Designing a minibinder for a Knr4/Smi1-like protein

The target is a Knr4/Smi1-like domain-containing protein from Actinomycetes.

Target sequence: MNTSYGWSDLFPEEEPAAEGPDQPPLPPGHGLHPPADESEVIRLEERLGVNLPPSYRQFLLYSDGWGVEEYSLWPVAEVGWLRDVDPSTVEAWSSRDDVPDDLYFVYGEEQNHHAIRREYLPDTLSVGLWDGDLLLNPHVMTPDGEWEAWLLAAWMPGAKRHRSFWGLMKDLCTP

Starting binder: MRSKKLLIEQLKFLLRRGKRFKRLGVDGDELREFIEKNYDILVLNHPDSDVVDDMSEFLDRDDITPDDFIKFVEEELKKL

Structure prediction before any mutation:
């Protein structure tokens, strides 16, 4: 086992068959980068003032980002809080709706993707671009330290929300 | 909500998908269904935008190719 998460399964060496025209291509392994060093990840955590969620931290140690064409997971050097790296997106998603817990905390097929809590947006960590913003939300954590992970996209419009970076990436990287 | 930025991001998405339809050689009914789905989203979220009126007129065409759609989206982006 190279990791506690099966990252190599999500980025196969062989070019994956295209899913269909209304989905991004499955991520080929040739977009992977050399791993980040443990020291680089520690400096990122120090810069951000947090301990990164375990699955995302492990991904960076597996690959310092990923990128093919317009789809990206940022390398350590490009990761930052949304309020700092893209404040105009924070402004653009200003919603006035109050989203109650029983609407917001639904995961899986019954999730309402339009139910966005705008108060979380400035504090989300921007980790990539996948026909929208890939964001990690430290306001909603699992007991083992995973952060809620979002695909925030204008074409939904809304956010697909997962309990972890691993969960989000499984959804994006498998048919 | 600043609808212009989100409208631009939605159009950029449509451009990327149009290019994917072209690359995969998918056209006809599947392309039209995709455009119609996204037209409905635009109507709901950007009802006063000229893009909505322009896309309604574009959908009156019988033979829409991926190249036609890509060009349409590019021209709409230039207007914004």
């Amino acid at each position: 086992m190279n990791t506690s998460y099966g990252w190599s399964d999500l980025f196969p060496e062989e070019e994956p068959a295209a899913e269909g025209p209304d989905q991004p291509p499955l991520p080929p392994g040739h977009g992977l980068h050399p791993p980040a060093d443990e020291s680089e990840v520690i400096r990122l955590e120090e810069r951000l003032g947090v301990n990164l969620p375990p699955s995302y931290r492990q991904f960076l140690l597996y690959s310092d980002g990923w990128g093919v064409e317009e789809y990206s997971l940022w390398p350590v050097a490009e990761v930052g809080w949304l309020r700092d790296v893209d404040p105009s997106t924070v402004e653009a998603w200003s919603s006035r709706d109050d989203v109650p817990d029983d609407l917001y905390f639904v995961y899986g097929e019954e999730q309402n993707h339009h139910a966005i809590r705008r108060e979380y947006l400035p504090d989300t960590l921007s980790v990539g671009l996948w026909d929208g913003d890939l964001l990690l939300n430290p306001h909603v954590m699992t007991p083992d330290g995973e952060w809620e992970a979002w695909l925030l996209a204008a074409w939904m419009p809304g956010a697909k929300r997962h309990r972890s970076f691993w969960g989000l990436m499984k959804d994006l990287c498998t048919p | 909500m600043r609808s212009k930025k989100l409208l631009i991001e939605q159009l950029k998405f449509l451009l990327r998908r149009g290019k994917r339809f072209k690359r995969l050689g998918v056209d006809g009914d599947e392309l039209r269904e995709f455009i119609e789905k996204n037209y409905d989203i635009l109507v709901l979220n950007h009802p006063d935008s000229d893009v909505v009126d322009d896309m309604s007129e574009f959908l009156d065409r019988d033979d829409i190719t991926p190249d036609d759609f890509i060009k349409f989206v590019e021209e709409e982006l230039k207007k914004l």

Every structure and outcome here is a computed prediction, untested by experiment.

Problem: Do lysine in place of the binder's Leu6 and glutamine in place of its Arg20 make it stick better?

Solution: No, predicted binding is far worse, with no reliable pose. Both sit in helix 1, where Leu6 rests against target Ala92, Trp93 and Ala154, and Arg20 against target Pro21, Pro24 and Pro25. Either change could be responsible.

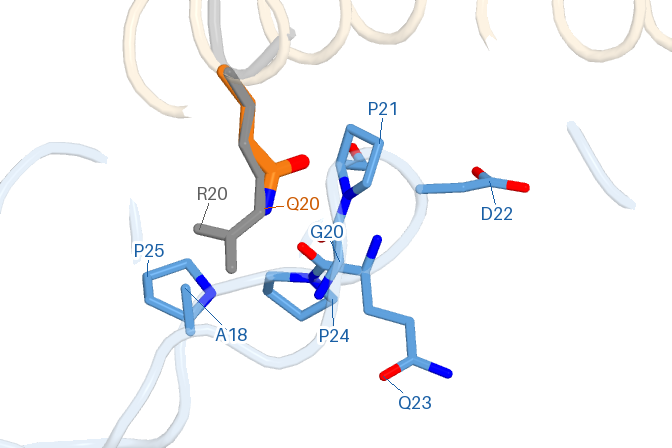
Glutamine for Arg20 near target Pro21, Gln23 and Pro24, with the old side chain gray, the new orange and the target blue. The close-ups each come from a single predicted structure, whose polar contacts are dashed; the text follows the consensus of the predictions, so the two can differ.

Problem: Does glutamine in place of Arg20, alone, strengthen the hold?

Solution: No, the modelled hold is much weaker, and the pose again uncertain. Arginine's length probably lets it lie along the target's prolines while hydrogen bonding to the backbone of Gln23 among them.

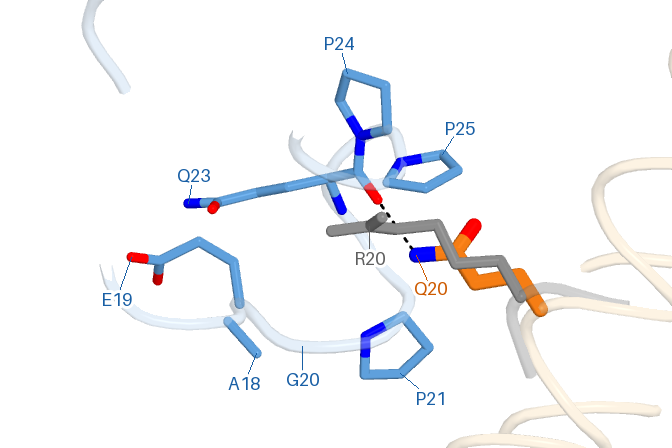
Glutamine for Arg20 near target Pro21, Gln23 and Pro25.

Problem: How would isoleucine in place of Leu44 affect engagement?

Solution: It strengthens predicted engagement. Neither side chain at this helix 2 position keeps a steady target contact, so the contacts leave the gain unexplained. This variant becomes the parent sequence, the base for further changes.

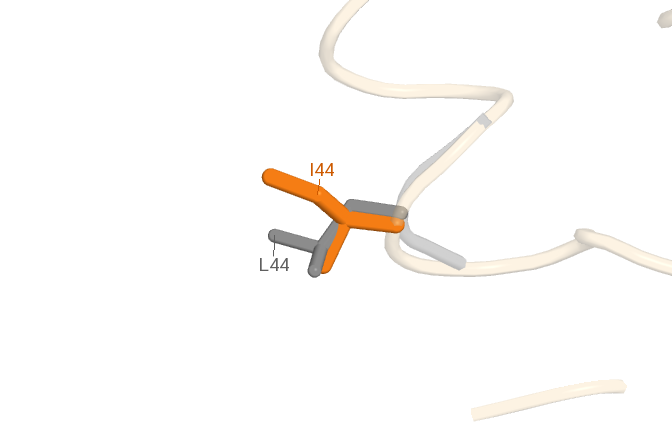
Isoleucine for Leu44, with no target residue nearby.

Problem: Do tryptophan in place of Met1, methionine in place of Glu9 and glutamine in place of Arg16 improve binding?

Solution: No, computed binding is far worse. The terminal tryptophan reaches beyond target Trp93 to Ile116 and Pro157, and Met9 only grazes the surface. Gln16 loses arginine's salt bridge to target Asp131, a plausible cost, though this step cannot separate the changes.

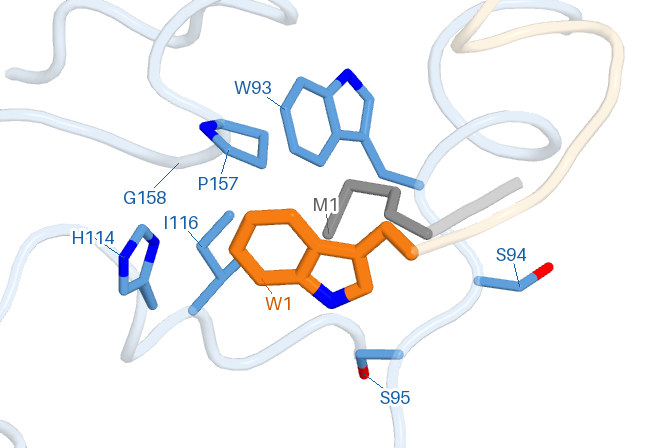
Tryptophan for Met1 near target Trp93, Ile116 and Pro157.

Problem: Does methionine in place of Leu6 tighten the grip?

Solution: No, the predicted grip is much weaker, with no dependable pose. Methionine is also hydrophobic, so the target patch of Ala92, Trp93 and Ala154 may need a branched shape as well.

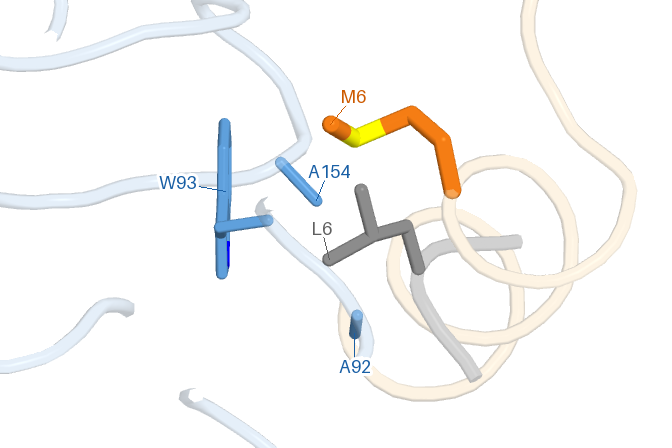
Methionine for Leu6 near target Ala92, Trp93 and Ala154.

Problem: How would tyrosine in place of both Phe13 and Phe21 alter engagement?

Solution: It weakens modelled engagement. These helix 1 rings keep their target partners, Asp131 and Trp155 for position 13 and Pro21 for position 21. Elsewhere, binder Phe34 and Lys37 release target Asp22, and binder Arg17 loses its hydrogen bond to target Tyr71. Neither tyrosine can be singled out.

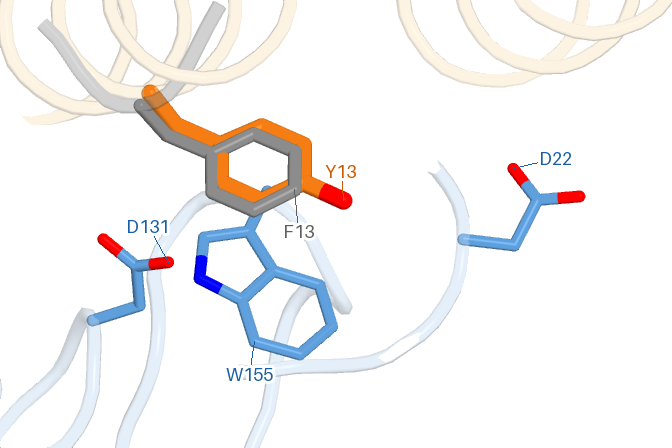
Tyrosine for Phe13 near target Asp131 and Trp155.

Problem: Does leucine in place of Phe34 help the binder stick?

Solution: No, predicted binding is far worse. This helix 2 position trades target Asp22 for Pro21, while binder Met1 and Ser3 lose touch with target Trp93 and Ala92. The ring may help keep the helices seated.

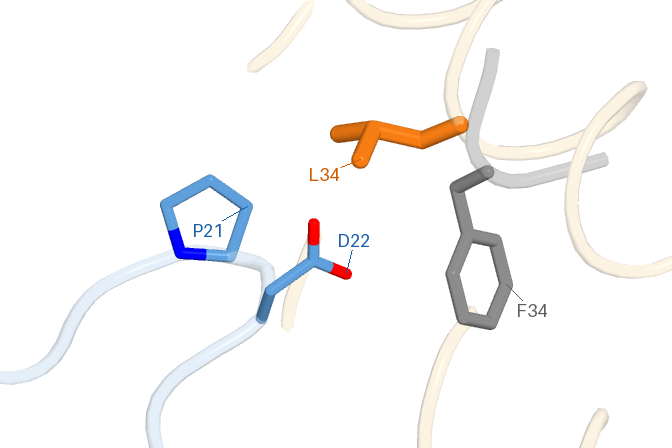
Leucine for Phe34 near target Pro21 and Asp22.

Problem: Does asparagine in place of Glu9 strengthen the hold?

Solution: No, the computed hold is much weaker. Glu9 only brushes target Ala154 and asparagine makes no lasting contact, which explains little. Asparagine's poor fit to helices may matter.

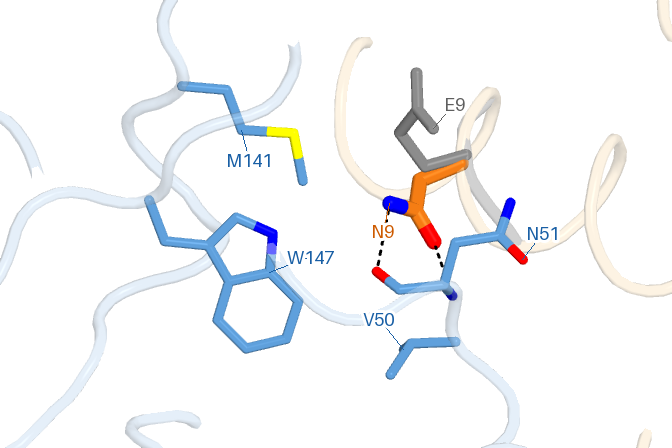
Asparagine for Glu9 near target Val50, Asn51 and Trp147, with the old binder laid onto the new pose.

Problem: How would tyrosine in place of Phe21 and glutamine in place of Asn38 affect engagement?

Solution: They strengthen predicted engagement, and both enter the parent sequence. Tyr21 still rests on target Pro21. In helix 2, Gln38 hydrogen bonds to the backbone of target Trp155, perhaps beyond asparagine's reach, and Ile41 meets target Pro157. The target Asp22 and Tyr71 contacts lost with the paired tyrosines vanish here too, so those losses seem tolerable.

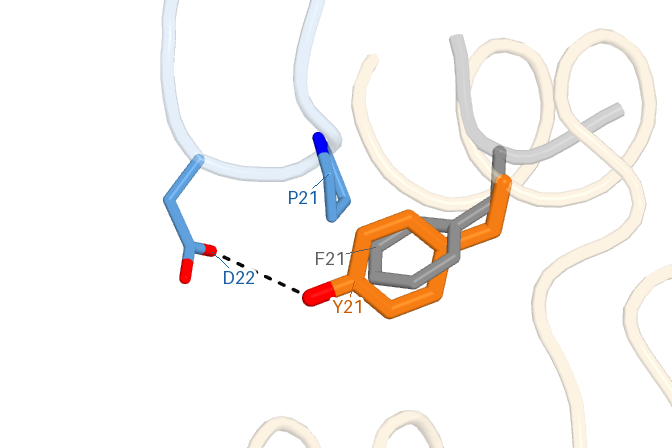
Tyrosine for Phe21 near target Pro21 and Asp22.

Problem: Does glutamine in place of Tyr21 improve binding?

Solution: No, modelled binding is far worse. Glutamine still touches target Pro21, but binder Gln38 and Ile41 lose their new contacts. An aromatic face probably suits the proline ring better.

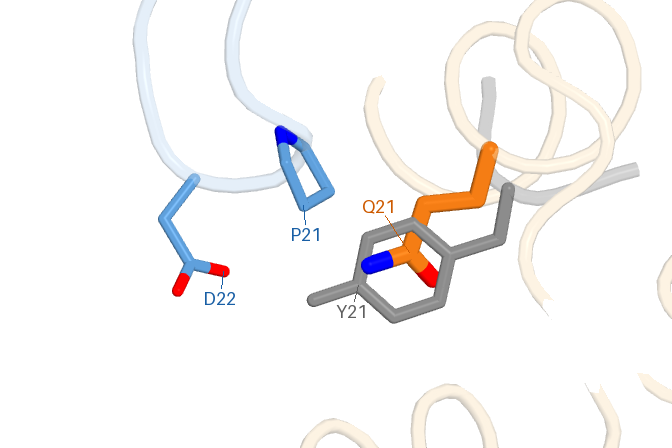
Glutamine for Tyr21 near target Pro21 and Asp22.

Problem: Do histidine in place of Gln10, tyrosine in place of Phe13 and glutamate in place of Leu24 tighten the grip?

Solution: No, the predicted grip is weaker. Positions 10 and 13 stay on target Trp155, but position 24, in helix 1, retreats from target Glu19 and Gly20. Binder Arg20 and Gln38 lose hydrogen bonds to the target backbone. Tyr13 has now appeared in two weaker variants, though never alone.

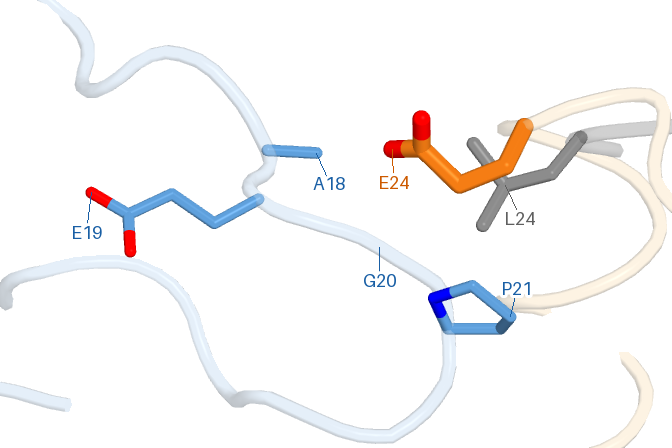
Glutamate for Leu24 near target Glu19, Gly20 and Pro21.

Problem: How would proline in place of Arg23 alter engagement?

Solution: It leaves computed engagement about the same, and the parent sequence stands. Arginine's salt bridge to target Glu19 disappears and apparently matters little. Proline disrupts helices, but may be tolerated this near the end of helix 1.

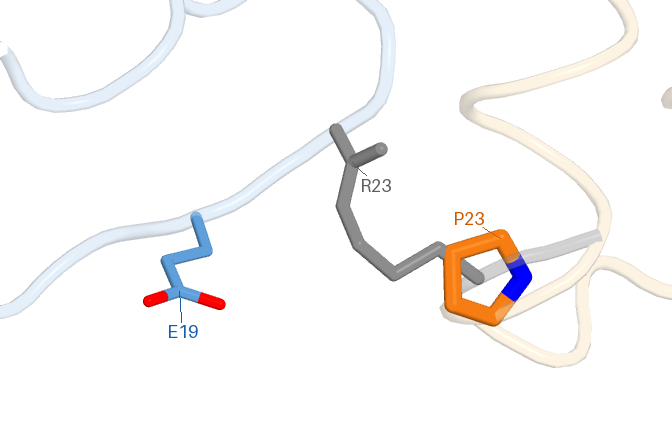
Proline for Arg23 near target Glu19.

Problem: Do tyrosine in place of Arg16 and asparagine in place of Leu24 make the binder stick better?

Solution: No, predicted binding is far worse, without a trustworthy pose. Tyrosine cannot supply Arg16's positive charge beside target Glu70 and Asp131, and asparagine offers less nonpolar surface to target Gly20 and Pro21. Either could contribute.

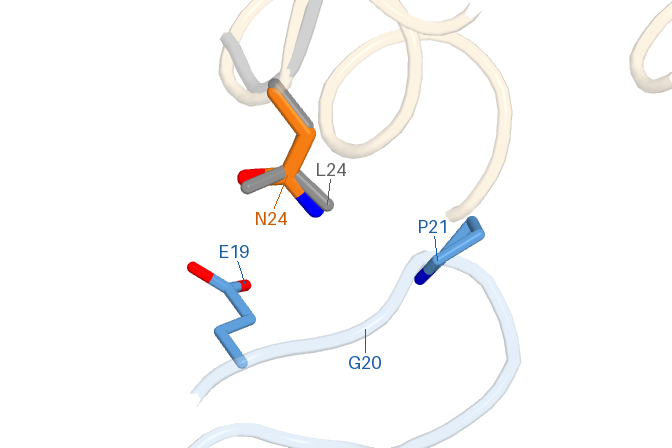
Asparagine for Leu24 near target Glu19, Gly20 and Pro21, overlaid on the parent's pose.

Problem: Do isoleucine in place of Leu6, glutamate in place of Leu24 and valine in place of Ile41 strengthen the hold?

Solution: Yes, the modelled hold is stronger, and all three join the parent sequence. Branched Ile6 keeps leucine's partners, Glu24 lies against target Gly20 and Pro21, and position 41 shifts from target Pro157 to Trp155 and Met156. Binder Arg2 gains target Trp93, His114 and the Pro157 backbone. No single change can claim the credit.

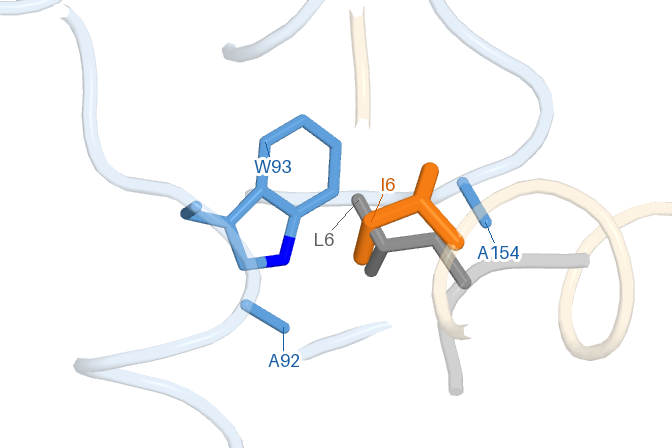
Isoleucine for Leu6 near target Ala92, Trp93 and Ala154.

Problem: How would glutamine in place of Arg17 affect engagement?

Solution: It greatly weakens predicted engagement, leaving the pose unresolved. From helix 1, Arg17 forms a salt bridge with target Asp131 and hydrogen bonds to target Tyr71 and the Pro21 backbone. Shorter, neutral glutamine probably cannot span them.

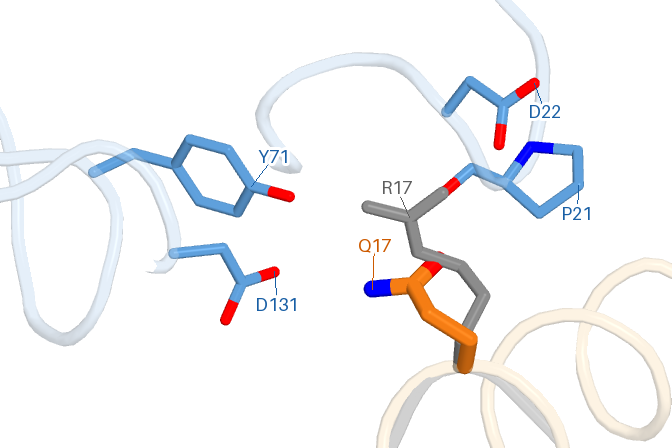
Glutamine for Arg17 near target Pro21, Tyr71 and Asp131, overlaid on the parent's pose.

The best design carries Ile6, Tyr21, Glu24, Gln38, Val41 and Ile44. It is predicted to bind far better than the start, with a confidently modelled interface.

Final binder: MRSKKILIEQLKFLLRRGKRYKREGVDGDELREFIEKQYDVLVINHPDSDVVDDMSEFLDRDDITPDDFIKFVEEELKKL

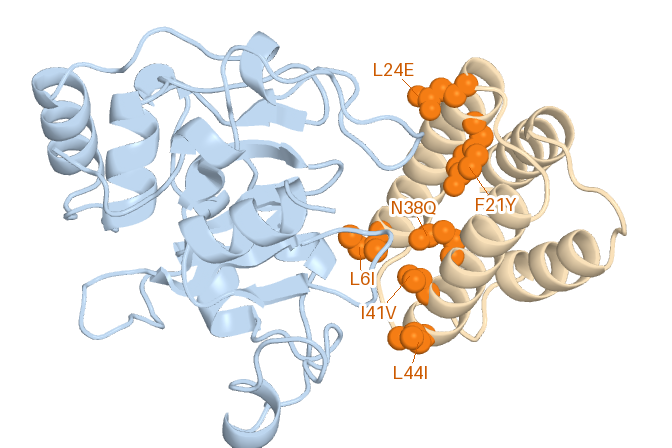
The final complex, with the target pale blue, the binder pale orange and changed side chains as orange spheres.

The predictions favor a binder whose first helix carries most of the interface. They favor arginines at 16 and 17 facing the target's acidic Glu70 and Asp131, and at 20 along its proline-rich loop. Position 6 suits leucine or isoleucine against target Trp93, position 13 phenylalanine against target Trp155, and position 21 an aromatic ring against target Pro21. On helix 2, the favored design keeps Phe34, offers Gln38 to the target Trp155 backbone, and sets Val41 and Ile44 along target Trp155 to Pro157.

The predictions disfavor glutamine at binder positions 17, 20 or 21, methionine at 6, asparagine at 9 and leucine at 34. They also caution against replacing Arg16 or Phe13, though those are tested only alongside other changes.